Scientist: The target is the RNA-binding protein KhpA from an Actinomycetota bacterium.

Target sequence: MSDEHATEMVARFARAMVEHPEEVSAVLGEDRGEPCVDLFVAEADRGQVIGRGGRGAHALRILLRAATGPRSAGGLGLRIVD

Starting nanobody, numbered sequentially: QVQLVESGGGSVQAGGSLRLSCAASGTEDSIYAAGWFRQAPGKEREGVAALRSSDGSTYYADSVKGRFTVSLDNAKNTVYLQMNSLKPEDTALYYCAAAFFDEDYWYRSSSYDYWGQGTQVTVSA

Computed backbone of the complex, before any changes:
């Protein structure tokens, strides 16, 4: 799966999880030269996406890395932005 | 409600030392990965130091190697940054970040969902 397709996949999963799906967007960006998805959600919805103890966000990162395959820098990253 | 509370920031003259602390509260889970990041005015946030609890691995930015030491006190669920031989270039807002599960990419800011509010460090010439 391409990074662009995986970015949209994450946005679709987030929309299914939140109270304000219209405020969800995702863009493919960088973190210090490494590719990373920036996921934007309503502030009130961050807890739903991050999940208990961060386990929701961790699961999304695992899925994203599996969908885009292994990389020398540890796969496509995910940031859940305010 | 998980919270990370930084302390230990302040002003110091060049050559001085500071010790930052970051205590995790609102959770029964232990810290398994943690990092210190900093942002100076007009610059991108950069990783300073990080550790992975499971194997004791550490990361340090080249600009701080030999001067800064990251450590974890599991009993207090608190991560520390010992900063020695401080330089004016170390002036920044310092943030801690933590993960409550083992994280293979503990050195990347994108691996963290829990962040402190930041503590200011100012180093005078």
């Amino acid at each position: 799966m391409s990074d662009e397709h995986a970015t949209e996949m994450v946005a679709r999963f987030a929309r299914a999880m939140v109270e304000h799906p219209e405020e969800v967007s995702a863009v493919l960006g960088e973190d210090r030269g490494e590719p990373c998805v920036d996921l934007f959600v309503a502030e009130a919805d961050r807890g739903q996406v991050i999940g208990r103890g961060g386990r929701g966000a961790h699961a999304l990162r695992i899925l994203l890395r599996a969908a885009t395959g292994p990389r020398s820098a540890g796969g496509l990253g995910l940031r859940i932005v305010d | 409600q998980v919270q990370l509370v930084e302390s230990g920031g302040g002003s110091v003259q060049a050559g001085g030392s500071l010790r930052l602390s970051c205590a995790a509260s609102g959770t029964e889970d232990s810290i398994y990965a943690a990092g210190w990041f900093r942002q100076a005015p007009g610059k991108e946030r950069e990783g300073v130091a990080a550790l992975r609890s499971s194997d004791g691995s550490t990361y340090y930015a080249d600009s701080v190697k030999g001067r800064f030491t990251v450590s974890l006190d599991n009993a207090k669920n608190t991560v520390y940054l010992q900063m020695n031989s401080l330089k004016p270039e170390d002036t920044a807002l310092y943030y801690c970040a933590a993960a409550f599960f083992d994280e293979d990419y503990w050195y990347r800011s994108s691996s963290y969902d829990y962040w402190g509010q930041g503590t200011q460090v100012t180093v005078s010439a």

Colleague: Nothing here is measured; every structure and effect on binding is a model's prediction.

Scientist: Could you check whether Y105R/Y112R/Y114E, in the binder's CDR3, gives the target a stronger partner?

Colleague: No, a far weaker one is predicted, with no reliable pose. Binder Y105 packs against target R65, A73 and G74, and Y114 against target G53 and G54. Losing those rings may hurt, but no swap is isolated.

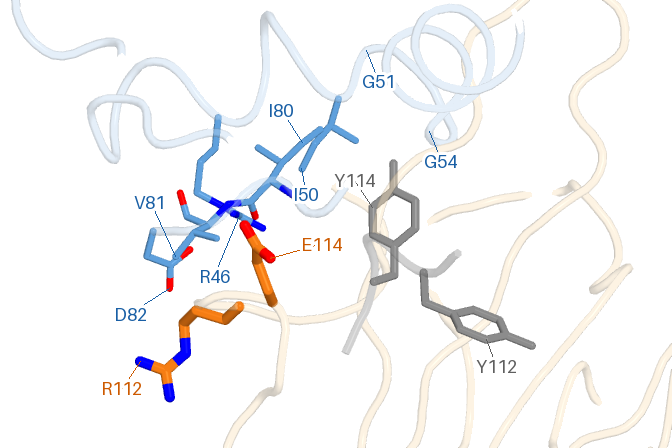
Y114E and Y112R overlaid on the earlier pose near target I50 and G54, with old side chains gray, new ones orange and target residues blue. Throughout, dashed lines are the polar contacts of just the one model drawn; the text follows the consensus of the predictions, so the two can differ.

Scientist: I'm tempted to drop S110R/Y112V. Would I miss a better binder?

Colleague: No, predicted binding declines sharply, and placement is uncertain. Binder S110 makes backbone hydrogen bonds to target D31 and R61 and rests against R79, where arginine may be too bulky and positive.

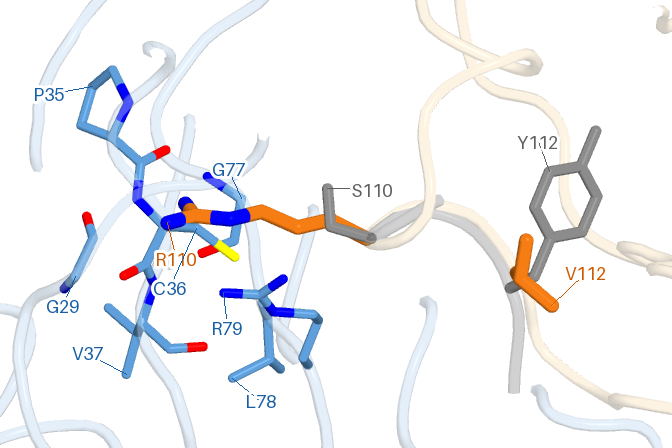
S110R and Y112V overlaid on the earlier pose near target C36 and R79.

Scientist: Tell me if R108N/S110M compromises binding.

Colleague: Yes, predicted binding weakens, with no dependable pose. Binder R108 pairs with target E34 and hydrogen-bonds to the A73 and G75 backbone. Asparagine may fall short, or methionine may crowd serine's site.

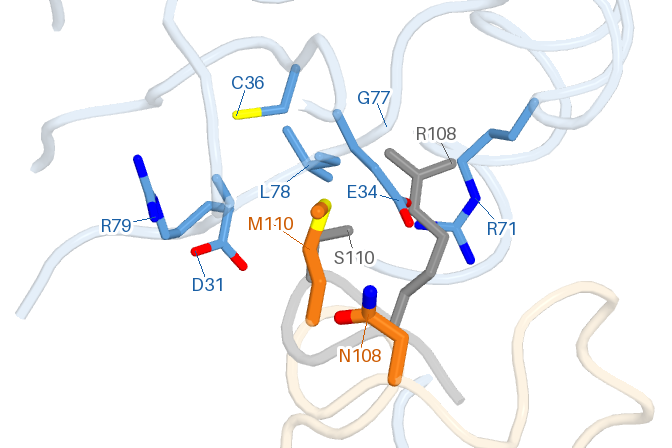
S110M and R108N near target D31, E34 and R79.

Scientist: Does D102Q/D113Q make a stronger partner?

Colleague: No, a much weaker one in the model, which cannot place it confidently. Binder D102 only grazes target H58, whereas D113 packs against target I50 and salt-bridges R61, so its charge seems the likelier loss.

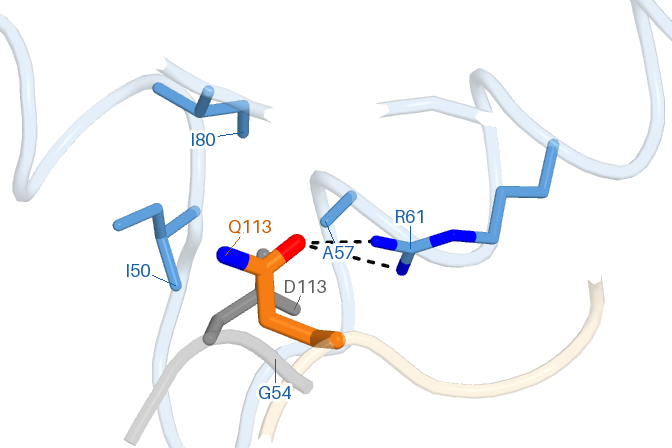
D113Q near target I50 and R61.

Scientist: Would dropping D104E/S110T mean missing a better binder?

Colleague: Yes, keep it; predicted binding improves, making this the baseline. Binder T110 retains the backbone bond to target R61 and packs against D31 and C36, perhaps helped by its added methyl. Binder 104 has no stable contact either way, though it could still contribute.

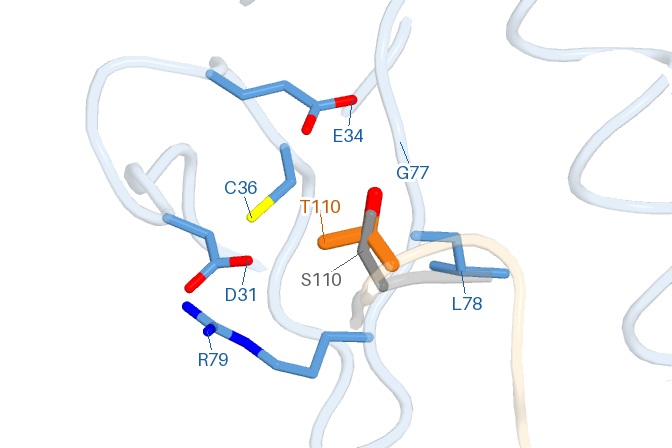
S110T near target D31, C36 and R79.

Scientist: Tell me if D29I/E103T/R108N compromises binding.

Colleague: Yes, severely, the model says, leaving the pose unresolved. The swaps remove binder E103, which salt-bridges target R65, and binder R108, which hydrogen-bonds to the target's A73–G75 backbone. Either loss could matter.

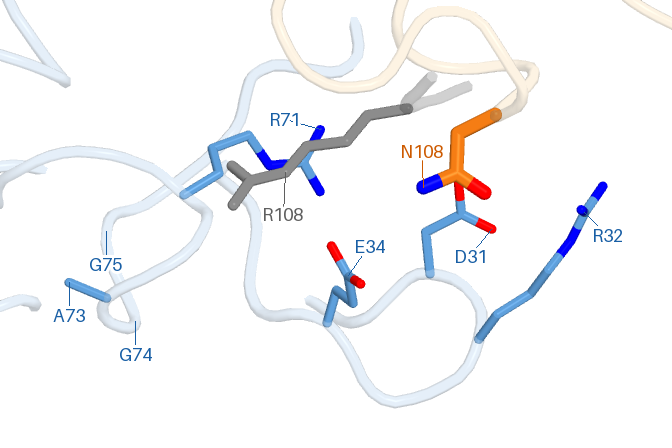
R108N near target A73, G74 and G75.

Scientist: Could you check whether Y32K/R108F makes a stronger partner than the baseline?

Colleague: Yes, it is predicted stronger, and both swaps carry forward. Binder F108 trades arginine's hydrogen bonds for packing against target R32, plausibly because aromatic rings suit cations. The pose shifts, and binder E104 takes over from E103 in pairing with target R65. Binder 32, in CDR1, has no persistent contact before or after.

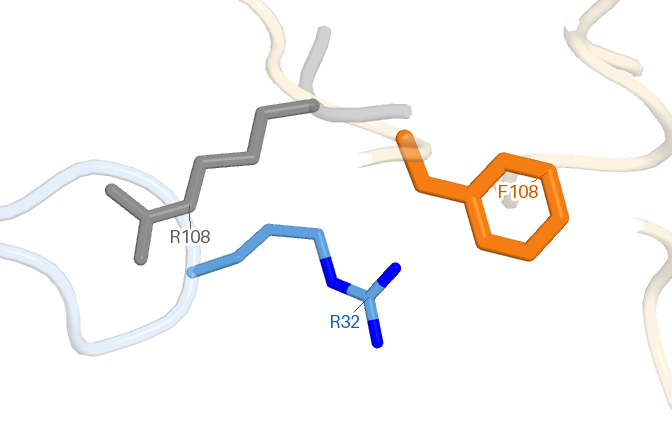
R108F beside target R32, with the earlier binder overlaid on the variant's pose.

Scientist: I'm tempted to drop W106K/D113S. Would I miss anything?

Colleague: No, computed binding falls steeply, without a trustworthy pose. The binder gives up both the tryptophan lying against target E34 and the carboxylate paired with target R61.

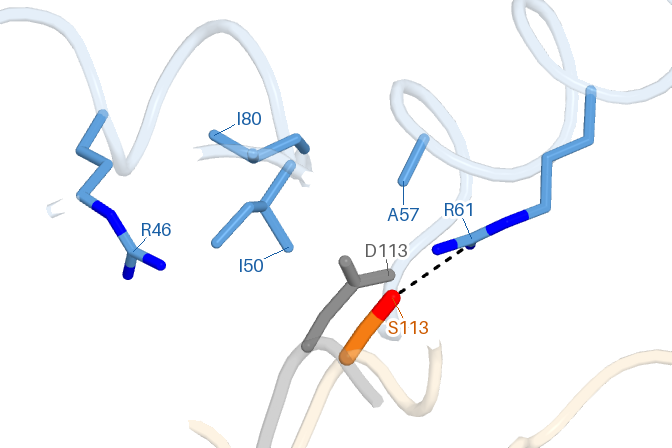
D113S near target I50 and R61.

Scientist: Does F101Y/F108R compromise binding?

Colleague: No, predicted binding is about the same, so the baseline stays. Binder Y101 still lies against target G54 and H58 and adds a hydrogen bond to R61. Binder R108 regains bonds to the target backbone but sits near positive target R65 as the pose shifts. Gains and losses may cancel.

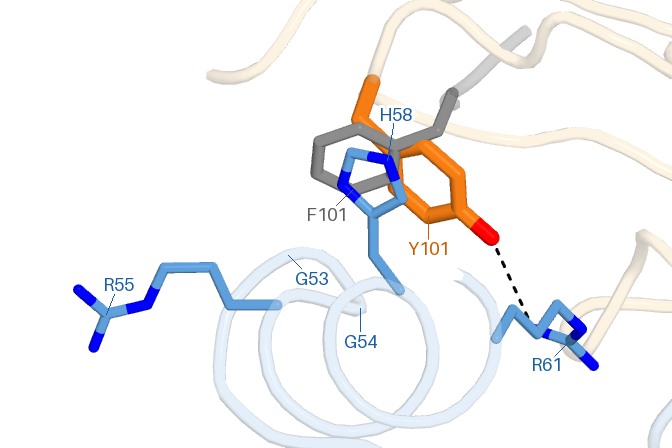
F101Y near target G54, H58 and R61.

Scientist: Does F100L/T110A give the target a stronger partner?

Colleague: No, a far weaker one is expected. Alanine lacks the hydroxyl that lets binder T110 hydrogen-bond to target D31 and R79, and binder S111 also loses its bonds to D31. New packing, including binder L100 against target G53, apparently cannot compensate.

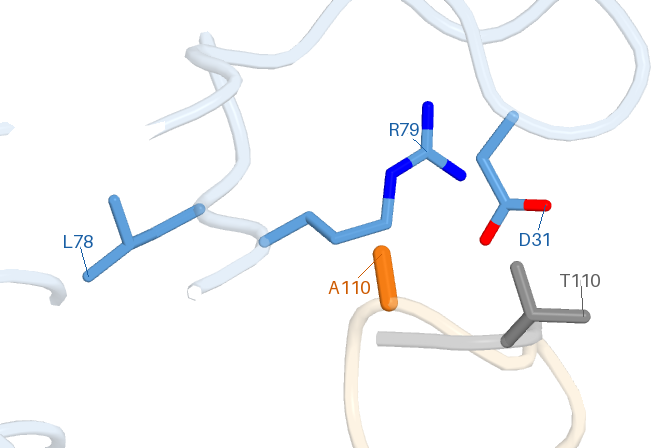
T110A near target D31, L78 and R79.

Scientist: Would I miss a better binder by dropping F100R/Y107F?

Colleague: No, modelled binding declines greatly, with no clear pose. Binder F100 and Y107 only brush target G53 and R32, respectively, so the contacts don't explain this round.

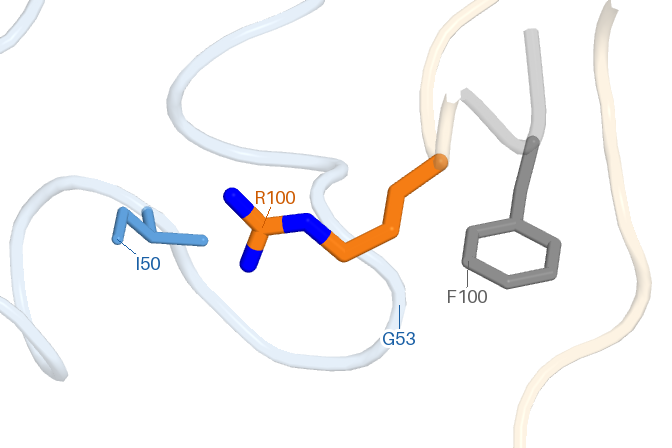
F100R near target I50 and G53.

Scientist: Tell me if D29E/D113E compromises binding.

Colleague: Yes, the predicted loss is large and the pose uncertain. Binder D29, in CDR1, salt-bridges target R55, as D113 does target R61. Glutamate keeps the charge but adds a methylene, suggesting that length matters at one site or both.

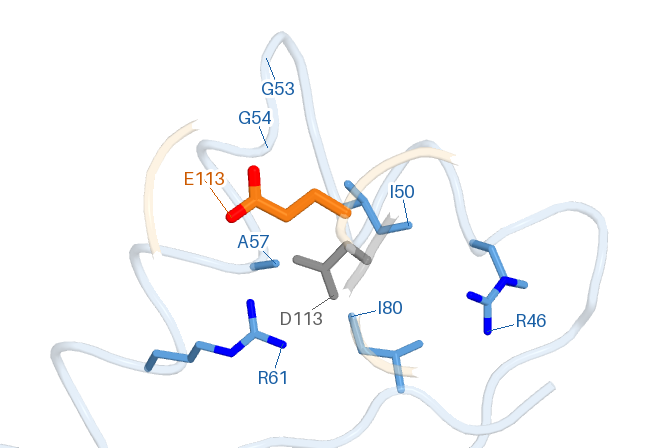
D113E near target I50, A57 and R61.

Scientist: Is T110I/D113E a stronger partner than the baseline?

Colleague: No, it is predicted far weaker, with no settled placement. Isoleucine removes the binder hydroxyl facing target D31 and R79, while the acid facing target R61 lengthens again. Either could be responsible.

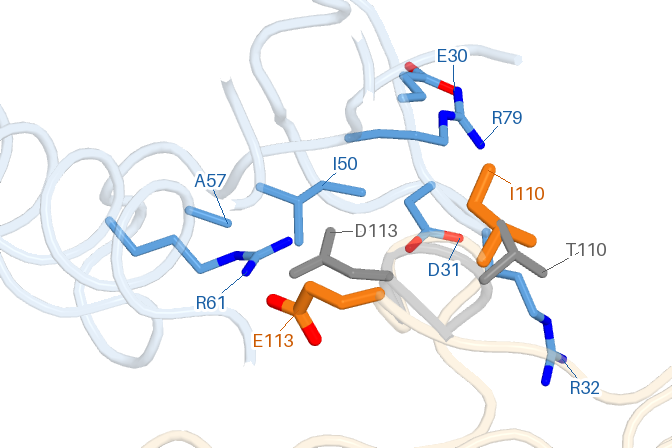
D113E and T110I overlaid on the earlier pose near target D31, R61 and R79.

Scientist: I'm tempted to drop E104R/D113T. Would that lose a better binder?

Colleague: No, expected binding drops heavily, and no convincing pose emerges. Binder E104 and D113 pair with target R65 and R61, respectively. Both acids disappear, and the new arginine may repel R65.

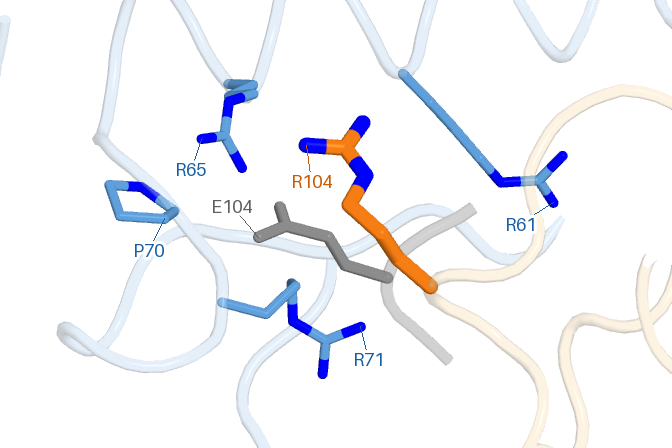
E104R overlaid on the earlier pose near target R65, P70 and R71.

Scientist: Tell me if A33S/Y105R/W106Y compromises binding.

Colleague: It doesn't; it strengthens predicted binding and becomes the baseline. Binder Y106 packs against target E34 as tryptophan does, binder S33 makes no lasting contact, and binder R105 sits near the like charge of target R61. These contacts don't account for the gain. Y105R also appears in the first round, so a losing combination needn't rule out each of its swaps.

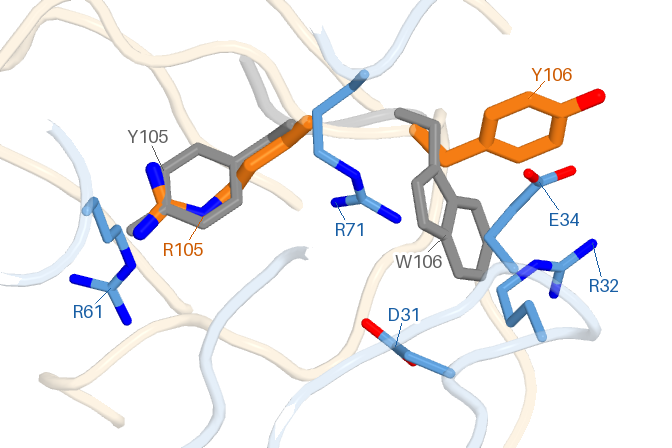
W106Y and Y105R near target E34 and R61.

Scientist: Could you check whether Y107R/Y114L makes a stronger partner?

Colleague: No, a far weaker one is predicted, and its pose is in doubt. Binder Y107 only skims target R32, but binder Y114 lies against target I50, G53 and G54 and hydrogen-bonds to the G54 backbone. Leucine lacks both ring and hydroxyl, making that swap the likelier cause.

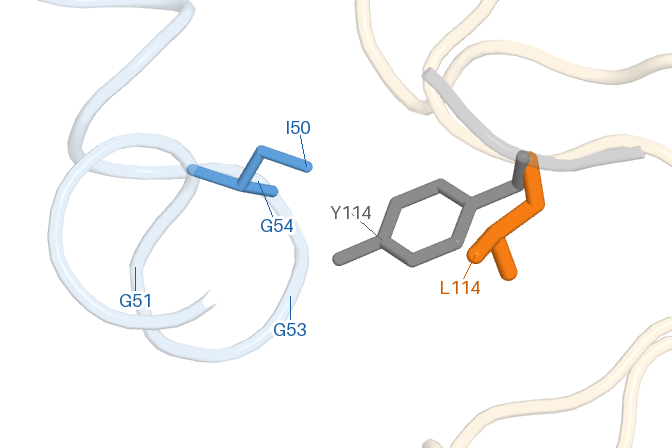
Y114L overlaid on the earlier pose near target I50, G53 and G54.

Scientist: I'm tempted to drop E103D/T110S. Would I miss a better binder?

Colleague: Yes, it is predicted to bind better, and both swaps are kept. Binder 103 exchanges target H58 and R61 for a salt bridge with R65, which binder E104 releases. Binder S110 hydrogen-bonds to target D31 and, through backbone, R61. The shifted pose also brings binder Y59, in CDR2, against target R32, so the gain may reflect the whole rearrangement.

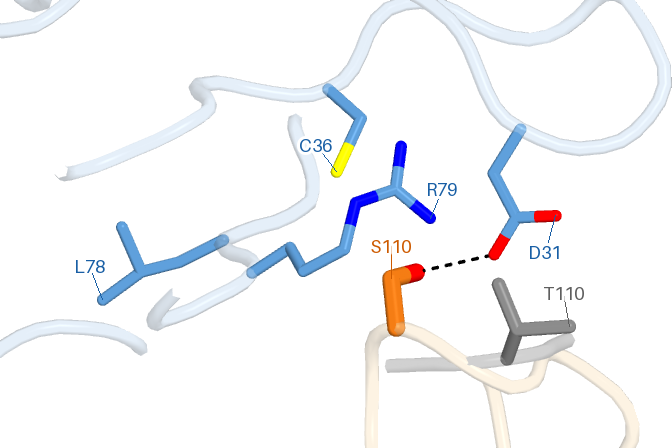
T110S near target D31, C36 and R79.

Scientist: Which design comes out best overall?

Colleague: The one carrying Y32K/A33S/E103D/D104E/Y105R/W106Y/R108F, with serine restored at 110. It is predicted to bind far better than the start, with a confidently modelled interface.

Final sequence: QVQLVESGGGSVQAGGSLRLSCAASGTEDSIKSAGWFRQAPGKEREGVAALRSSDGSTYYADSVKGRFTVSLDNAKNTVYLQMNSLKPEDTALYYCAAAFFDDERYYFSSSYDYWGQGTQVTVSA

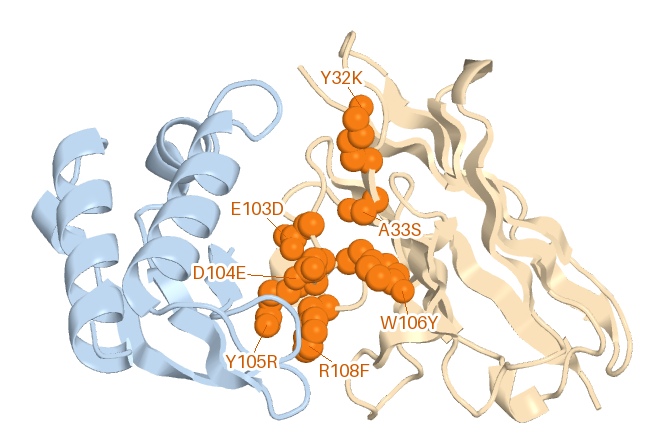
The whole final complex, with the target pale blue, the binder pale orange and side chains that differ from the start as orange spheres.

Scientist: So what does this target want from a binder?

Colleague: The predictions favor a CDR3 that meets the target's helical arginines with acids: aspartate at 113 for R61, and an acid at 103 or 104 for R65. They favor aromatic rings too, with binder F101 against target G54, R55 and H58, binder Y114 against target I50, G53 and G54, and binder F108 against target R32. At binder 110, they prefer a small hydroxyl side chain, serine or threonine, beside target D31 and R79.

They argue against replacing binder D113, even with glutamate, removing the rings at 100 or 114, or putting alanine or a bulky residue at 110. Because every round combines swaps, these preferences for individual positions remain inferences.